Side-chain changes in a minibinder against a Thermomonosporaceae ferritin-like domain-containing protein

Target, a ferritin-like domain-containing protein from Thermomonosporaceae: MPRPSPDVAVLTGAMTAERGLIALYEAVLRTHSGLVGRLTPMLAHHREHLTVLGRHHLPGTEPLVPPAPVTPAAVPDKESEALDLLRDAESRAAAGRAEDVRLVAPGVAQLLASIGAGEAWHAALLGAER

Starting minibinder, 68 residues: NTFSLEEFVKFFEKMLKESDGDVKEFKKAVKAFIKAVKKELKSEGDSEDSKEIIELLDKLEKKVDKLN

The site was a largely helical surface of the target, with a patch of small residues (A94, A98, A113, G116, A117 and A120) and larger ones such as H45, R102, Q110 and W121 around it. At the start, the binder's first helix lay against target H45, H49 and S114, its second ran from target W121 across the patch to R102, and its third met target P106 and Q110.

All structures and binding outcomes here came from prediction, and none was measured. Each design made one substitution in the parent sequence, meaning the best sequence up to that point.

F3Y, in the binder's N-terminal loop, was predicted to be about equivalent to the parent sequence. Phenylalanine had rested against target V52 and L111, while tyrosine kept only V52. The L111 contact from this position apparently mattered little, and F3 was retained.

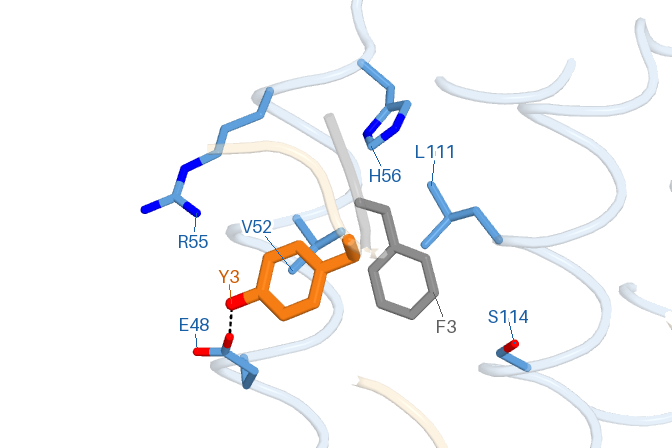
F3Y near target V52, R55, H56 and L111, with the old side chain in gray, the new one in orange and target residues in blue. Throughout, dashed lines are the polar contacts of just the one model drawn; the description keeps to bonds found in a majority of the models.

L56R, in the third helix, appeared beneficial to predicted binding and was carried forward. Leucine had touched target P106 and Q110, with a backbone hydrogen bond to Q110. Arginine kept both neighbors and bonded to Q110 through its side chain. It may have suited this spot because its long stem can lie against a proline while its polar tip engages a glutamine.

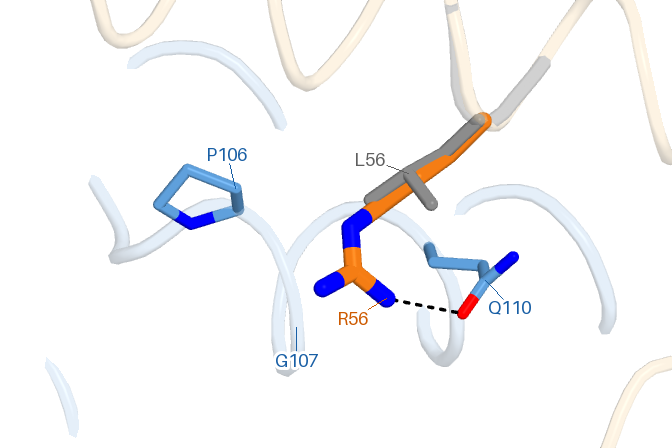
L56R beside target P106, G107 and Q110.

Versus the parent sequence, F11R in the first helix was modelled to bind about equally well. The ring's contact with target E48 became a salt bridge, the arginine hydrogen-bonded to target H49, and binder M15 picked up target H122. The cost of drawing charged groups away from water may have cancelled these gains, and F11 stayed.

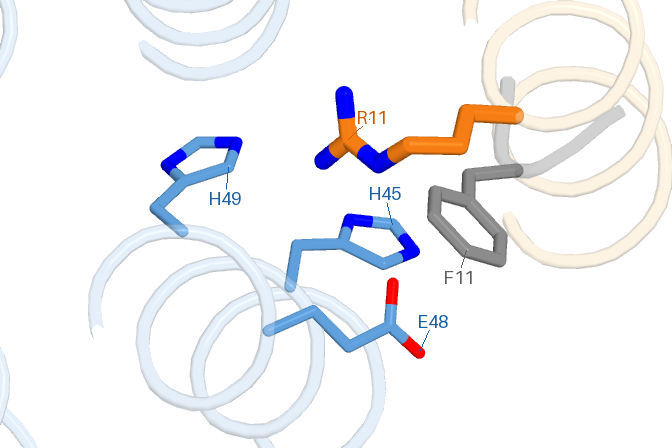
F11R with target H45, E48 and H49.

E52V, in the third helix, was expected to weaken binding and was dropped. Both glutamate and valine lay against target P106, so the contacts did not explain the loss. One possibility is that valine, which branches close to the backbone, supported the helix less well.

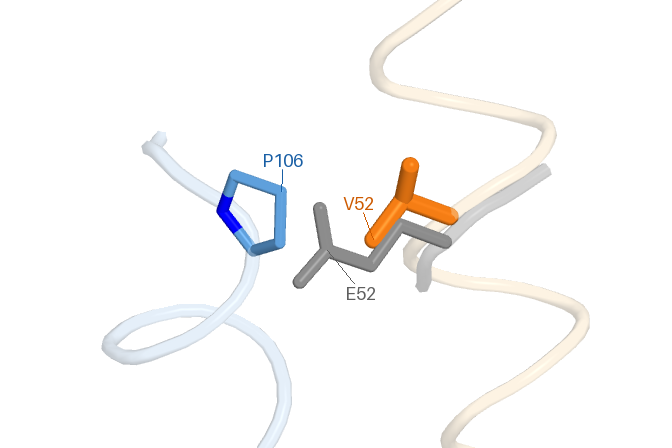
E52V next to target P106.

The next design carried F12Y in the first helix, and its predicted affinity was lower than that of the parent sequence. Phenylalanine had only grazed target G118. Tyrosine pressed against target H45, G118 and W121 and hydrogen-bonded to H49, while binder F3 reached target S114. The richer contacts did not account for the result, though the hydroxyl may have been costly to bury or accommodate. F12 was kept.

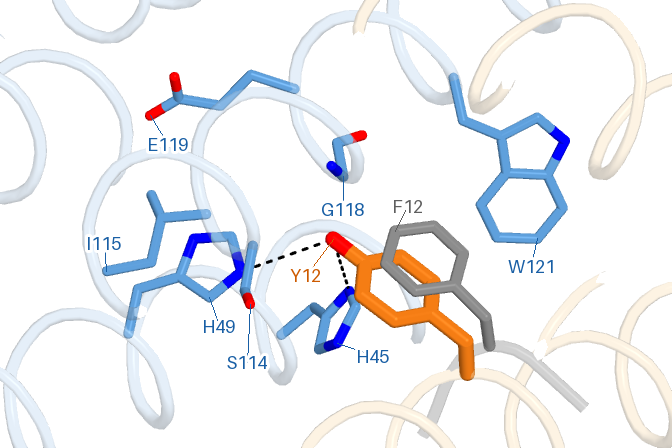
F12Y among target H45, H49, G118 and W121.

F33L, in the second helix, left a far weaker binder in the prediction and was discarded. Phenylalanine had covered target A94, A98, A113, G116, A117 and A120. With leucine, the binder could not be placed reliably on the target, so its contacts were unknown. Alanines and glycine leave room for a broad, flat ring, and leucine probably could not fill that space well enough to anchor the complex.

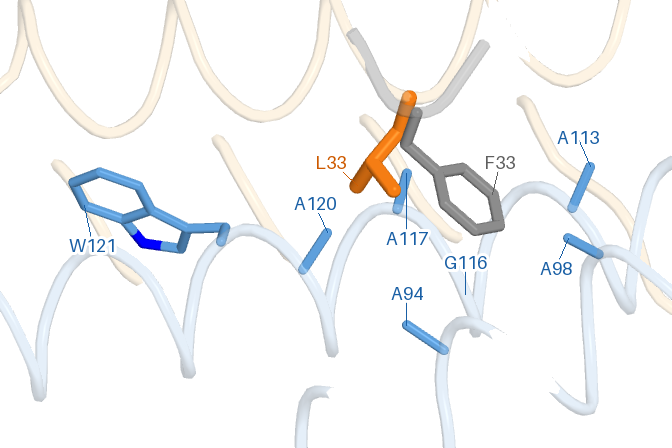
F33L laid onto the parent's pose, with target A94, A98, A113, G116, A117 and A120.

Compared with the parent sequence, S19N in the first helix was computed to be worse, and it was not adopted. Serine and asparagine both touched target L125, so the contacts offered no explanation. The longer amide side chain may have fitted the local space less comfortably.

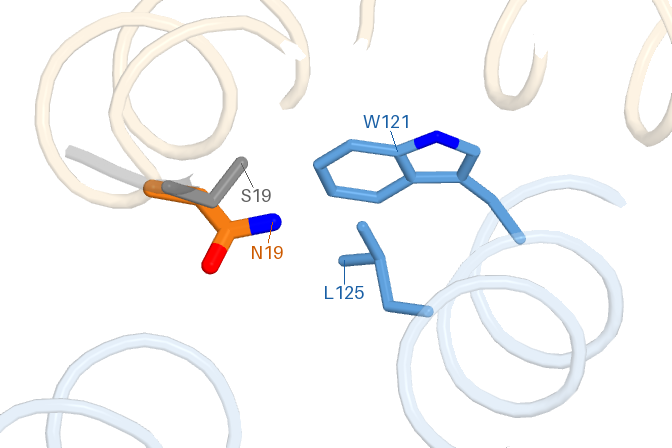
S19N near target W121 and L125.

F33Y, in the second helix, appeared favorable for modelled binding and entered the parent sequence. Tyrosine covered the same alanine and glycine patch as phenylalanine and added hydrogen bonds to the backbone of target A94 and A98. Binder R56 also gained a backbone hydrogen bond to target Q110. Taken with the leucine result, this suggested that the patch needed an aromatic ring and rewarded a hydroxyl able to reach the target's main chain.

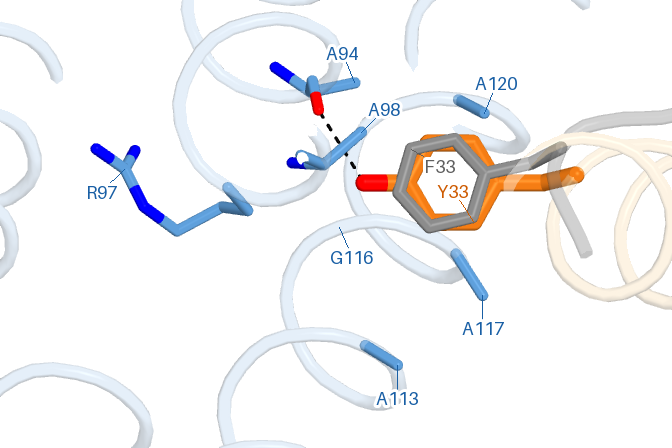
F33Y with target A94, R97, A98, A113, G116, A117 and A120.

Versus the parent sequence, F8L in the first helix was predicted to bind better, and it was carried forward. In this parent, phenylalanine sat against target Q110, L111 and S114, and leucine met the same residues. Elsewhere, binder D49 lost its contact with target P106. The contacts gave no clear reason for the gain, but a smaller, more flexible hydrophobic side chain may have settled more easily against the target helix.

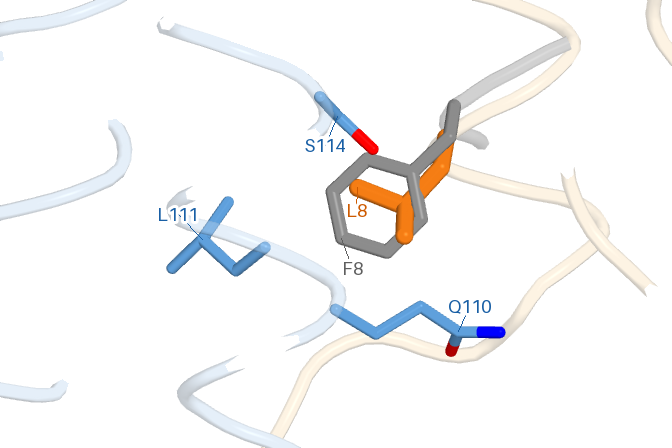
F8L beside target Q110, L111 and S114.

L5A, in the first helix, was expected to reduce binding, so L5 stayed. Both residues only brushed target Q110. Binder D49 regained target P106 and binder R56 added a hydrogen bond to target Q110, neither of which explained a loss. Leucine may have been helping to hold the binder's own helices together.

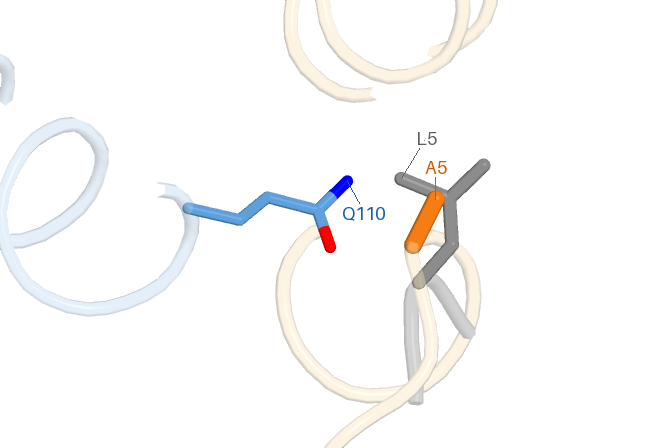
L5A near target Q110.

With R56H in the third helix, computed affinity fell relative to the parent sequence, and arginine was retained. Histidine kept the contacts with target P106 and Q110, including the backbone hydrogen bond, but did not reach target G107 as arginine had. Binder L60 also came away from target S114. Since arginine outperformed both leucine and histidine, its length and flexible polar end probably mattered.

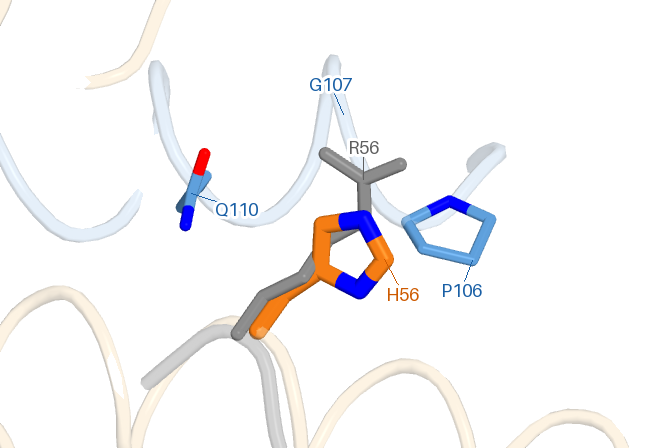
R56H with target P106, G107 and Q110.

N1Q, at the binder's N-terminus, left an about equally good binder by prediction and was not taken up. Asparagine had made only glancing contact with target H56, whereas the glutamine residue formed a backbone hydrogen bond to it. A bond at an exposed and probably mobile chain end may have been worth little.

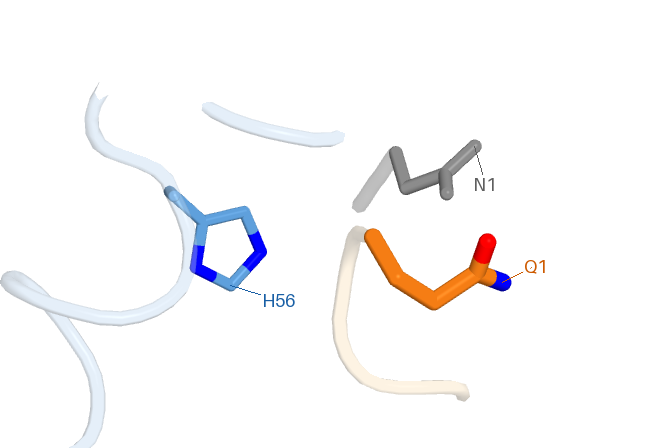
N1Q next to target H56.

Set against the parent sequence, S19T in the first helix was computed to be better, and it was kept. In this parent, serine touched target W121 and hydrogen-bonded to it. Threonine preserved the bond and leaned on target L125. Together with the asparagine result, this pointed to a preference for a short hydroxyl side chain, with threonine's methyl group supplying some extra nonpolar contact.

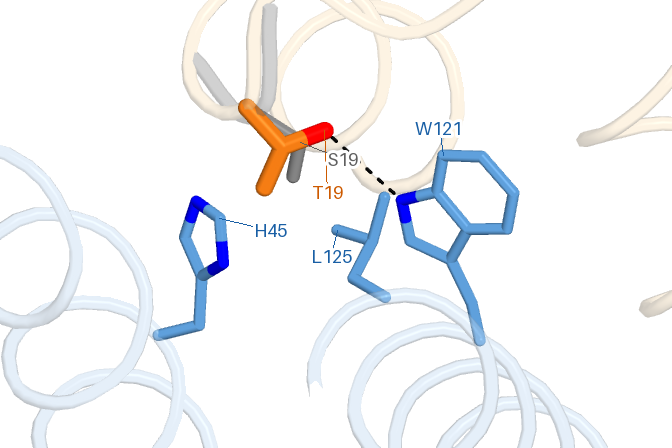
S19T among target H45, W121 and L125.

E18K, in the first helix, appeared strongly detrimental to predicted binding and was dropped. Glutamate had hydrogen-bonded to target H45. Lysine merely rested against that histidine and formed a salt bridge with target E48. The new pairing evidently did not compensate, perhaps because H45 needed a hydrogen-bond acceptor, or because the reversal put another positive charge one helical turn from binder K14.

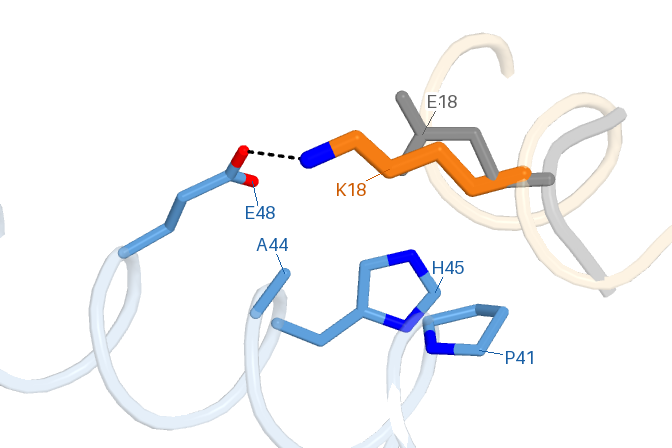
E18K with target P41, A44, H45 and E48.

Versus the parent sequence, F12L in the first helix was modelled to bind about as well, and F12 remained. Phenylalanine now lay against target S114 and A117, while leucine only skimmed those residues and G118. Binder F3 gained target R55, and binder M15 lost target W121. Close packing at position 12 seemed dispensable, consistent with tyrosine having suffered from its added hydroxyl.

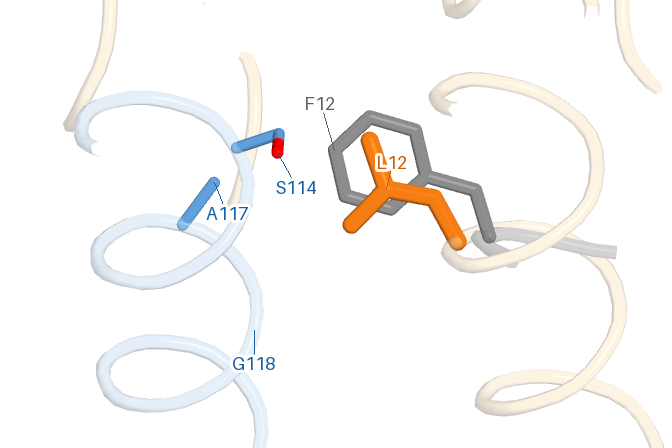
F12L beside target S114, A117 and G118.

I53Q, in the third helix, was expected to leave binding about as it was, and it was not carried forward. Isoleucine had nestled against target V101, P106 and A109. Glutamine touched target R102, P106 and A109 and hydrogen-bonded to the backbone of V101, R102 and V104. Binder T2, F3 and L60 gained target H56, R55 and Q110, respectively, while binder R56 lost target G107. The polar bonds seem to have roughly repaid the loss of a hydrophobic side chain.

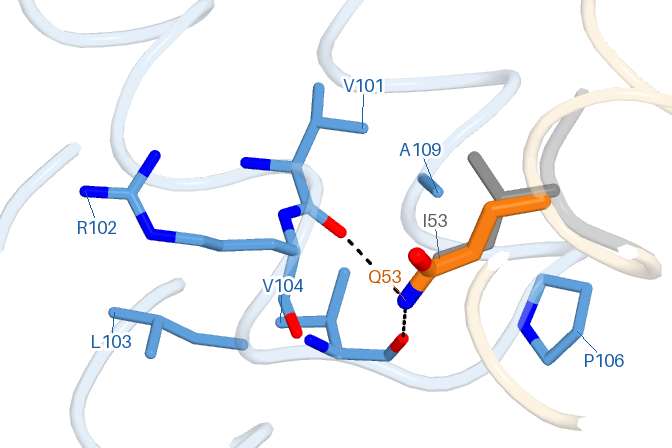
I53Q among target V101, R102, V104, P106 and A109.

The best design overall combined F8L, S19T, F33Y and L56R. It was predicted to bind far better than the starting design, and its interface was modelled with confidence.

Final sequence: NTFSLEELVKFFEKMLKETDGDVKEFKKAVKAYIKAVKKELKSEGDSEDSKEIIERLDKLEKKVDKLN

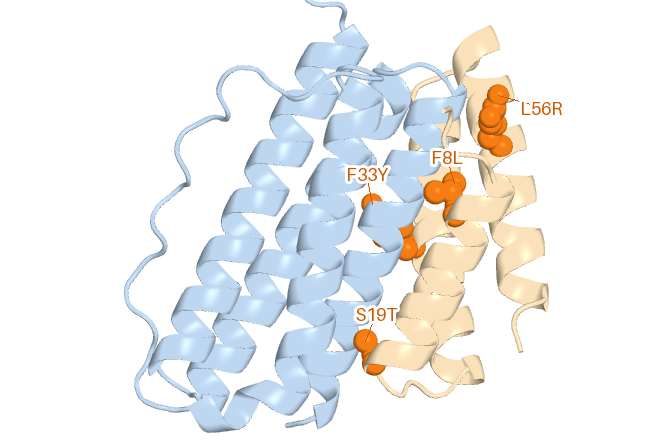
The whole final complex, with the target in pale blue, the binder in pale orange and the side chains changed by F8L, S19T, F33Y and L56R as orange spheres.

Above all, the predictions favored an aromatic ring at binder position 33 over the target's alanine and glycine patch, preferably a tyrosine bonding to the backbone of target A94 and A98. Around that anchor, they favored leucine at position 8 against target Q110, L111 and S114, threonine at 19 by target W121 and L125, glutamate at 18 facing target H45, and arginine at 56 along target P106, G107 and Q110. Binder V37 and L41 against target V101, and the salt bridge from binder E40 to target R102, were present in both the starting and final models but were never varied.

The changes most clearly disfavored were leucine at binder position 33 and lysine at 18, followed by tyrosine at 12, asparagine at 19, histidine at 56, valine at 52 and alanine at 5. Positions 1, 3, 11 and 53 tolerated the alternatives tried, and position 12 accepted leucine. Extra hydrogen bonds or salt bridges alone were a poor guide to predicted affinity, and the favored substitutions generally kept their existing partners on the target while adjusting size or polarity.